Designing a Small Binder for an AsnC/Lrp Family Protein

The target is a protein from Burkholderiales, annotated as containing the ligand binding domain of an AsnC/Lrp transcription regulator. The chain used here may be just one domain of it.

Target sequence: MITPNKFISFDQSVLAKLPALQIDKKTIGIHDLYMTVSGEFENIDEFIYALDVLYILNEVNVDFDLRTVTYVD

The starting design, a minibinder of 73 residues: MSFKELLIIRIEFTKGLVIKYGIKDPEKLLKKAVKFLRFLREELVGPDDVSDEEIEELIKKAAEELAEYFKNN

Computed backbone of the complex, before any changes:
Amino acid sequence: MITPNKFISFDQSVLAKLPALQIDKKTIGIHDLYMTVSGEFENIDEFIYALDVLYILNEVNVDFDLRTVTYVD
Amino acid sequence: MSFKELLIIRIEFTKGLVIKYGIKDPEKLLKKAVKFLRFLREELVGPDDVSDEEIEELIKKAAEELAEYFKNN
Repeated sequence: MITPNKFISFDQSVLAKLPALQIDKKTIGIHDLYMTVSGEFENIDEFIYALDVLYILNEVNVDFDLRTVTYVD
Repeated sequence: MSFKELLIIRIEFTKGLVIKYGIKDPEKLLKKAVKFLRFLREELVGPDDVSDEEIEELIKKAAEELAEYFKNN
């Protein structure tokens, strides 16, 4: 069992970094997005988690074939 | 952290959203979140070692925990 405080700290850290995913393009490839914003994240796991938060919240749409993210207006 | 740990953190976050917003089909949202997280992991990192069966069990347990929460609240 992993302590809840460790997971809460990770969530809070990543949620504070969500603004870093706001870029001035409507649509961007997932690899290109990571390369653009990677400096704002500790590691790839933080980026993956953050982008998934936006997806759950319907802030982005994903094209799984083109591997692109489109920001919802 | 391990991919399984990341999945657990995502599931707990999603449970929180279900509770906060009264989401009516929590299993659908849980599946959406987990599938995209796996997609991102495979795209940016590589294949994971968490089986489809393990994932279904994690989602089922989370759905049961949500049902218990709403029964008591």

The site on the target is mostly helical. It offers hydrophobic side chains such as F7, F10, I30, I48, Y49, L51, Y55, I56 and F64, interspersed with the charged D11, D45, D52 and R67. The binder meets it with its first two helices. All structures and binding outcomes here are predictions, untested by experiment. Each trial edits the running best and is compared with it.

In the binder's second helix, A33 rests against the target's I56. What happens with A33G? Predicted binding is weaker, so the starting design stays. Glycine only grazes the target's D52, and the binder's R10 loses some of its contacts. Removing the methyl group probably costs both local packing and helix stability.

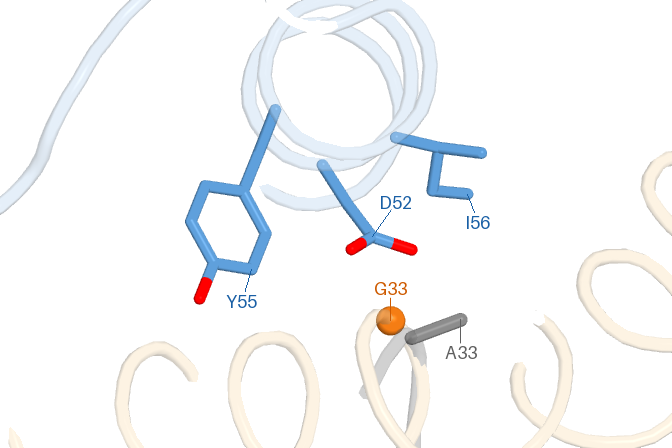
A33G is shown near target D52, Y55 and I56, with the old side chain gray, the new one orange and target residues blue, as in all the close-ups. In every panel, a dashed line is a polar contact in that particular model; some don't hold up in repeat predictions, and the text doesn't count them.

Further along that helix, L40 sits among the target's I30, I48 and L51. How does L40M fare? Predicted affinity decreases sharply, and the edit is dropped. Methionine touches the same residues, so the contacts do not explain the loss. Perhaps its flexible, unbranched chain fits the space less snugly than leucine.

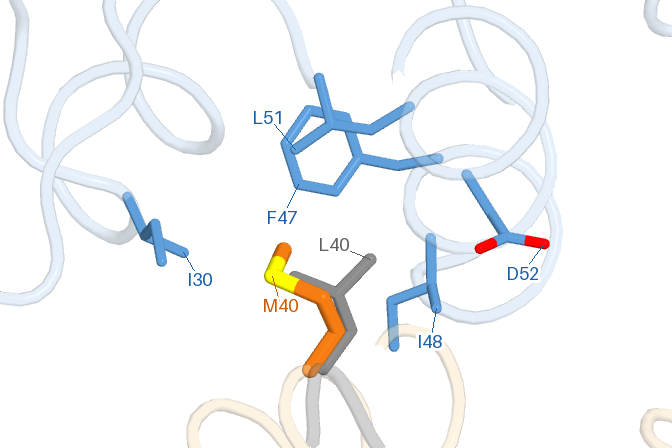
L40M is shown with target I30, F47, I48, L51 and D52.

What about L40N, which offers an amide to the same I30, I48 and L51? This is expected to hurt a great deal, and leucine stays. The binder can no longer be placed reliably on the target. A likely reason is that a short polar group gives up water here and finds no hydrogen bond partners in return.

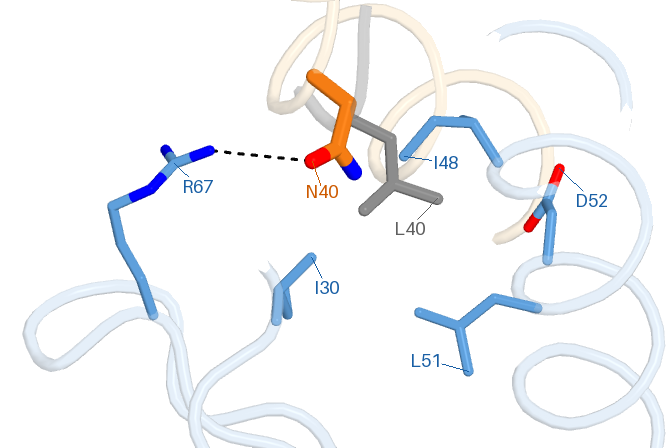
L40N is shown with target I30, I48, L51, D52 and R67.

The binder's F36, also in the second helix, lies against target L51, D52, Y55, V62 and F64. What does F36E do? Predicted binding is much weaker, and the edit is discarded. Glutamate hydrogen bonds to Y55 and still touches F64, but leaves L51 and V62 and brings a negative charge close to D52. Lost packing and repulsion probably outweigh the new bond.

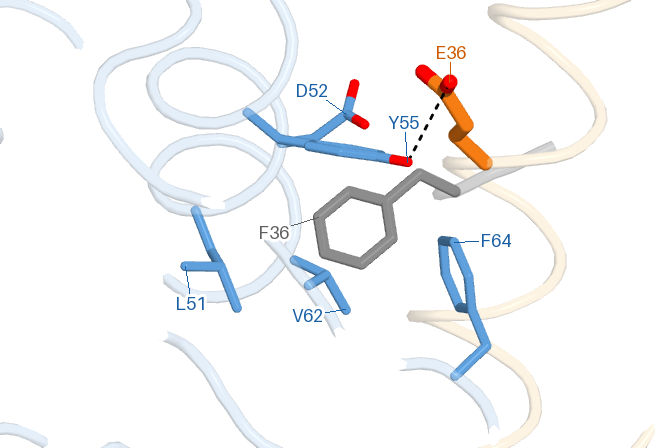
F36E is shown among target L51, D52, Y55, V62 and F64.

Near the end of that helix, E43 forms a salt bridge with the target's R67 and hydrogen bonds to its H31, partly through the backbone. What follows from E43P? Predicted affinity decreases greatly, so glutamate remains. No dependable model of the complex emerges. Proline lacks a backbone amide hydrogen and restricts the chain, so it may distort this end of the helix.

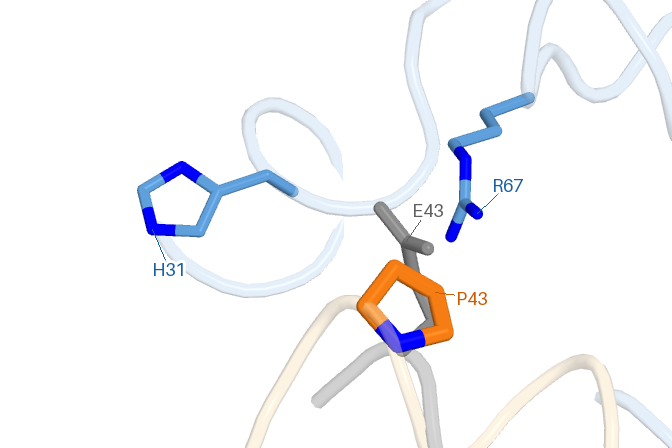
E43P is shown beside target H31 and R67.

Next door, the binder's L44 touches target I30, H31, I44 and F47. What would you expect of L44F? Predicted binding is stronger, and this becomes the running best. The ring keeps those partners and also reaches the target's Y34 and I48. It seems to fill room that leucine leaves empty, enough to offset the binder's E43 losing its backbone bond to H31.

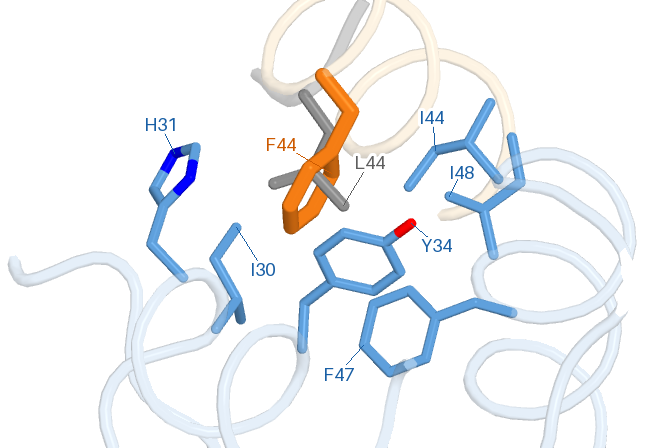
L44F is shown with target I30, H31, Y34, I44, F47 and I48.

In the second helix, K32 lies along the target's Y55 and hydrogen bonds to its backbone and to N58, while E43 engages target I30, H31 and R67. What happens when K32I and E43D come together? The pair is expected to hurt badly, and neither is kept. Isoleucine touches Y55 without the hydrogen bonds. Aspartate retains the polar links to H31 and R67 but no longer lies against I30 or R67. Its shorter reach may matter, though this trial cannot separate the edits.

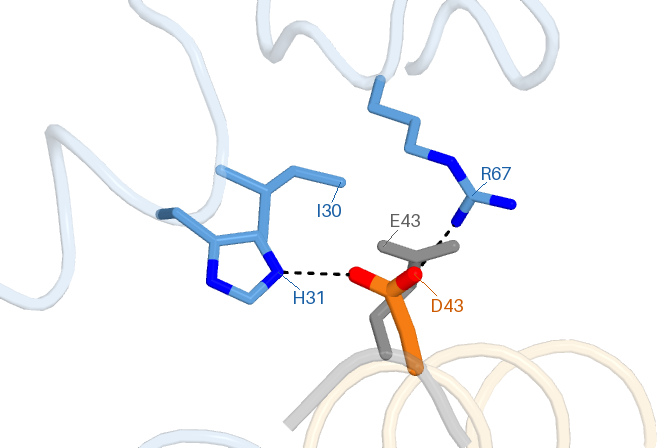
E43D is shown with target I30, H31 and R67.

Return to the binder's L40, between target I30, I48 and L51. How does an aromatic ring, L40F, do here? Predicted affinity decreases, and leucine is retained. Phenylalanine keeps these neighbors and adds the target's V62, but elsewhere the binder parts from target L15, I56 and F64. The bulkier group may push the surrounding interface out of place.

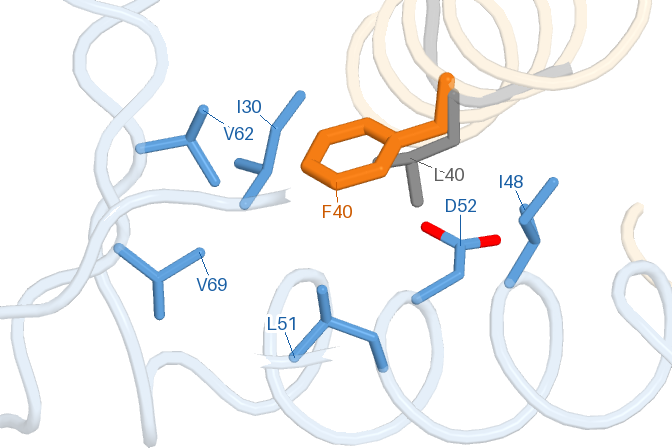
L40F is shown among target I30, I48, L51, D52, V62 and V69.

The binder's K32 still hydrogen bonds to the target's Y55 backbone and N58. What does K32M do alone? Predicted binding is about the same, and the running best stands. Methionine lies against Y55 with neither bond, suggesting that these bonds contribute little. That casts suspicion on E43D in the earlier pair, although isoleucine need not behave like methionine.

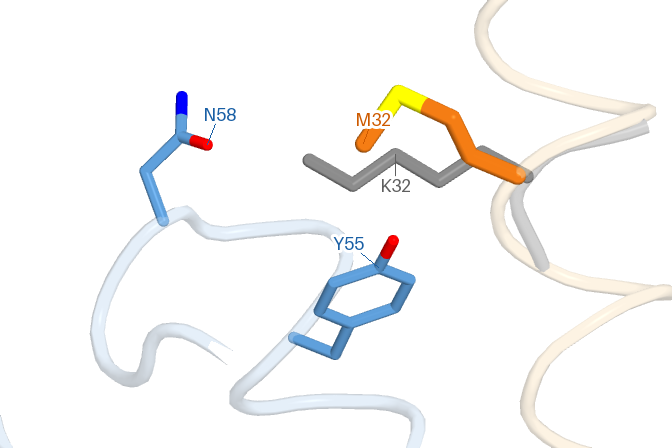
K32M is shown beside target Y55 and N58.

The binder's F44 now spans target I30, H31, Y34, I44, F47 and I48. What comes of F44R? Predicted binding is far weaker, so the ring stays. The variant has no trustworthy bound position from which to read contacts. Arginine's charged end is probably costly to bury in this largely hydrophobic patch.

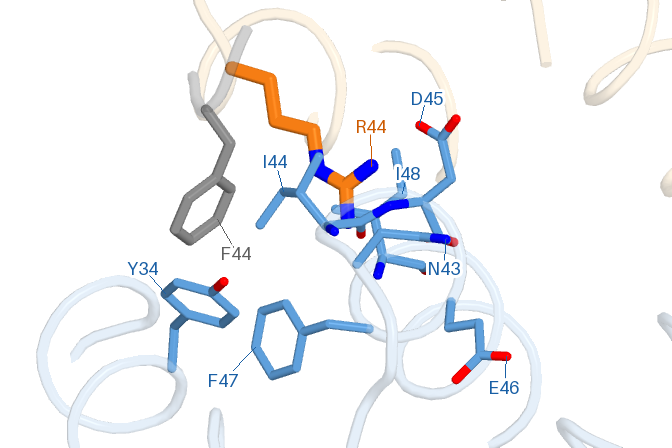
F44R is laid onto the earlier design's pose, near target Y34, I44, D45, F47 and I48.

The binder's F36 covers target L51, D52, Y55, V62 and F64, and its neighbor L37 meets target I48 and D52. What if F36M and L37I are made together? Predicted affinity decreases, and both are set aside. Methionine loses L51, while isoleucine keeps leucine's partners. The cost could come from losing the flat ring, from isoleucine's branching close to the helix backbone, or from both.

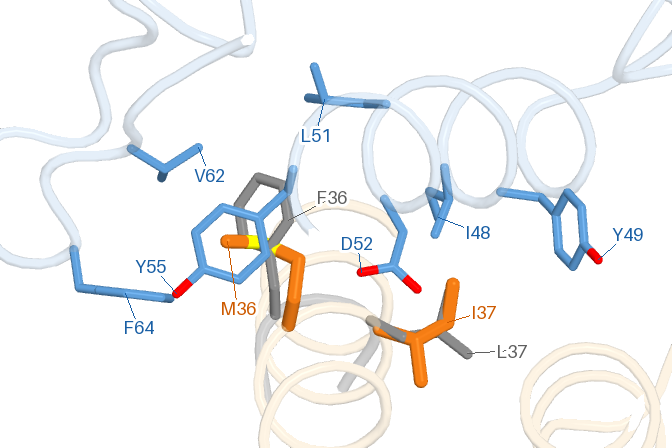
F36M and L37I are shown with target I48, L51, D52, Y55, V62 and F64.

Over in the first helix, K4 has no lasting contact with the target, and F13 leans on target L15 and V53. How do K4L and F13E fare together? Predicted affinity increases, and both enter the running best. L4 likewise has no steady partner. E13 trades the ring's contacts for a place by the target's D11, a like charge, and the binder's R10 loses some contacts too. None of this explains the gain, and neither edit can be credited alone.

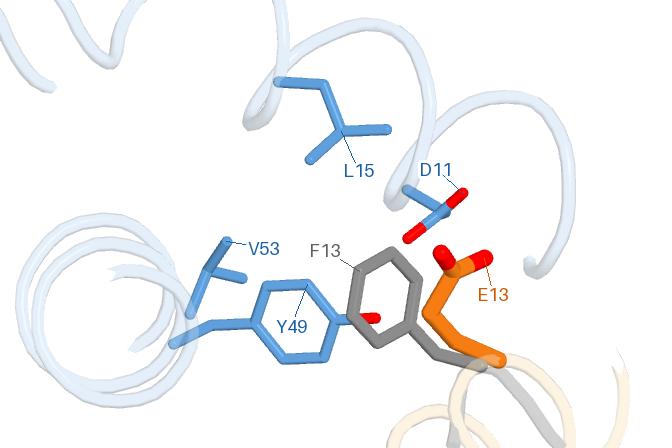
F13E is shown with target D11, L15, Y49 and V53.

In this design, the binder's E43 touches the target's I30 and makes its salt bridge with R67. What does E43H change? Predicted affinity is essentially unchanged, and glutamate is carried on. Histidine still touches I30 and hydrogen bonds to R67. A negative charge therefore seems dispensable here, at least when the side chain reaches both partners.

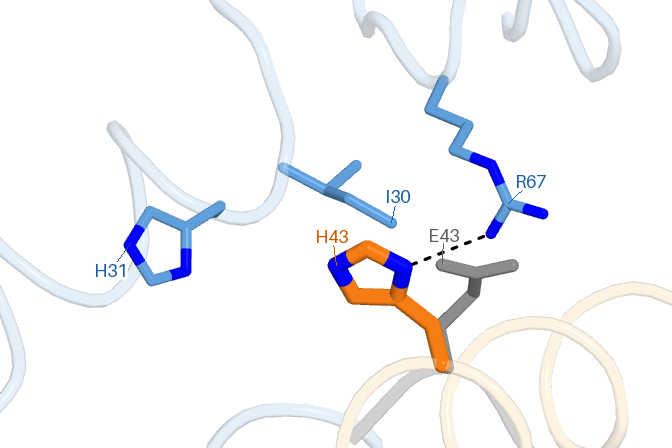
E43H is shown near target I30, H31 and R67.

The second helix's R41 now forms a salt bridge with target D45 and touches I48, while F36 keeps its place by target L51 and Y55. What is the effect of F36H with R41W? Predicted binding is much weaker, and the pair is dropped. Histidine keeps all of phenylalanine's partners and adds a hydrogen bond to D52, whereas tryptophan only brushes D45 and I48. Burying a more polar ring at 36 or accommodating a bulky one at 41 could each be responsible.

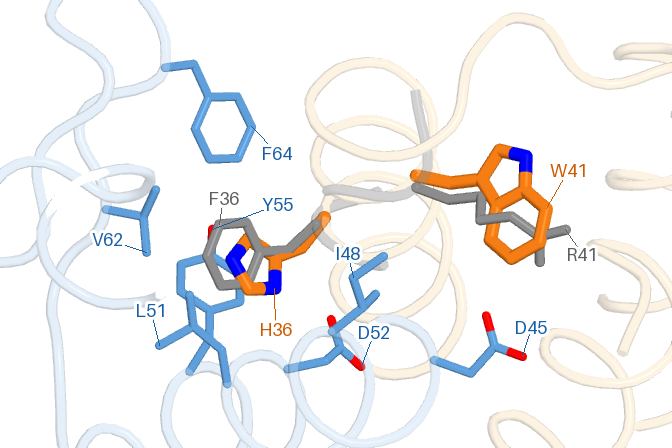
F36H and R41W are shown with target D45, I48, L51, D52, Y55, V62 and F64.

The binder's R41 and E43 pair with the target's D45 and R67, respectively. What do R41L and E43Q do together? They are expected to hurt considerably, and neither goes forward. Leucine hardly reaches the target's I48, and glutamine hydrogen bonds to R67 but leaves I30. The binder's M1 and L6 also come away from target F10. Losing both salt bridges along with this packing may be the cause, but each edit's share is unknown.

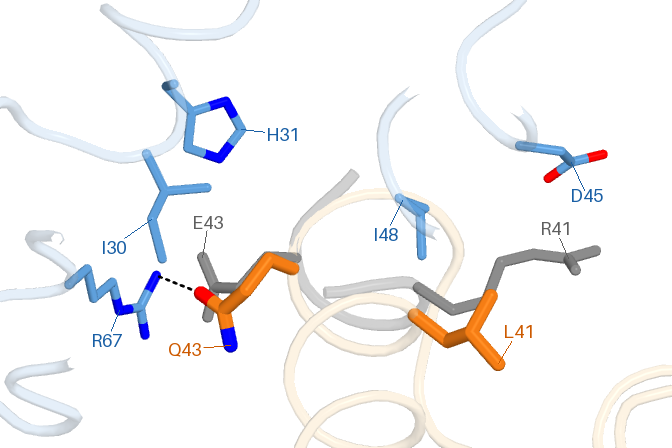
R41L and E43Q are shown with target I30, H31, D45, I48 and R67.

In the first helix, R10 touches the target's Y49 and I56 and forms a salt bridge with D52. What happens with R10L? The edit is expected to help, and it joins the running best. Leucine rests on Y49 and D52, the binder's L17 gains target I56 and L57, and its E5 gains target F7. A compact hydrophobic side chain may let this helix settle better, even though the D52 salt bridge and the one from binder R41 to D45 both disappear.

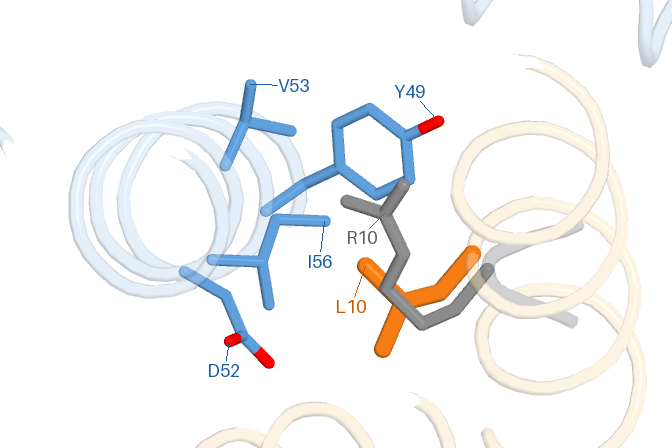
R10L is shown with target Y49, D52, V53 and I56.

The best design overall carries K4L, R10L, F13E and L44F. Its predicted binding is much stronger than that of the starting design, and its interface is modelled with confidence.

Final sequence: MSFLELLIILIEETKGLVIKYGIKDPEKLLKKAVKFLRFLREEFVGPDDVSDEEIEELIKKAAEELAEYFKNN

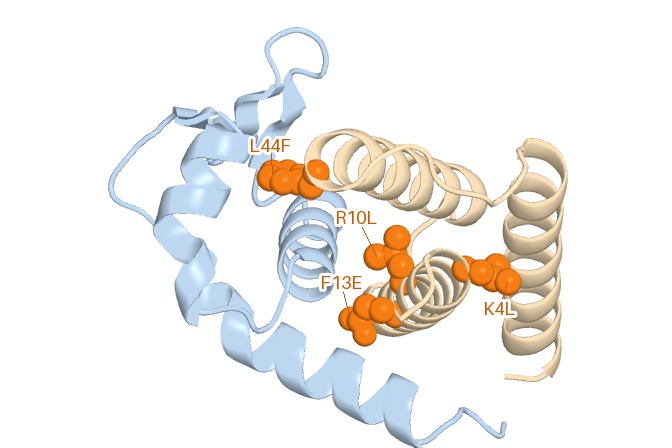
The whole final complex is shown with the target pale blue, the binder pale orange and the side chains that differ from the start as orange spheres.

So what does this target want from a binder? The predictions favor a closely fitted hydrophobic face on the second helix. They prefer phenylalanine at binder position 36, against target L51, Y55, V62 and F64. At 40 they prefer leucine, against target I48 and L51, over methionine, phenylalanine or asparagine. At 44 they favor phenylalanine, which reaches the target's Y34. On the first helix, leucine at 10 is favored over arginine, alongside the untested L6, I8 and I9 that cover target F7, F10 and Y49. K4L and F13E are supported only as a pair.

The predictions are more tolerant at binder position 32, which accepts lysine or methionine, and at 43, which accepts glutamate or histidine reaching target I30 and R67. They argue against glycine at 33, proline at 43, polar or charged replacements at 36, 40 and 44, and removing the charges at 41 and 43 together. Across this site, they appear to reward hydrophobic side chains of fitting size and shape more than added hydrogen bonds.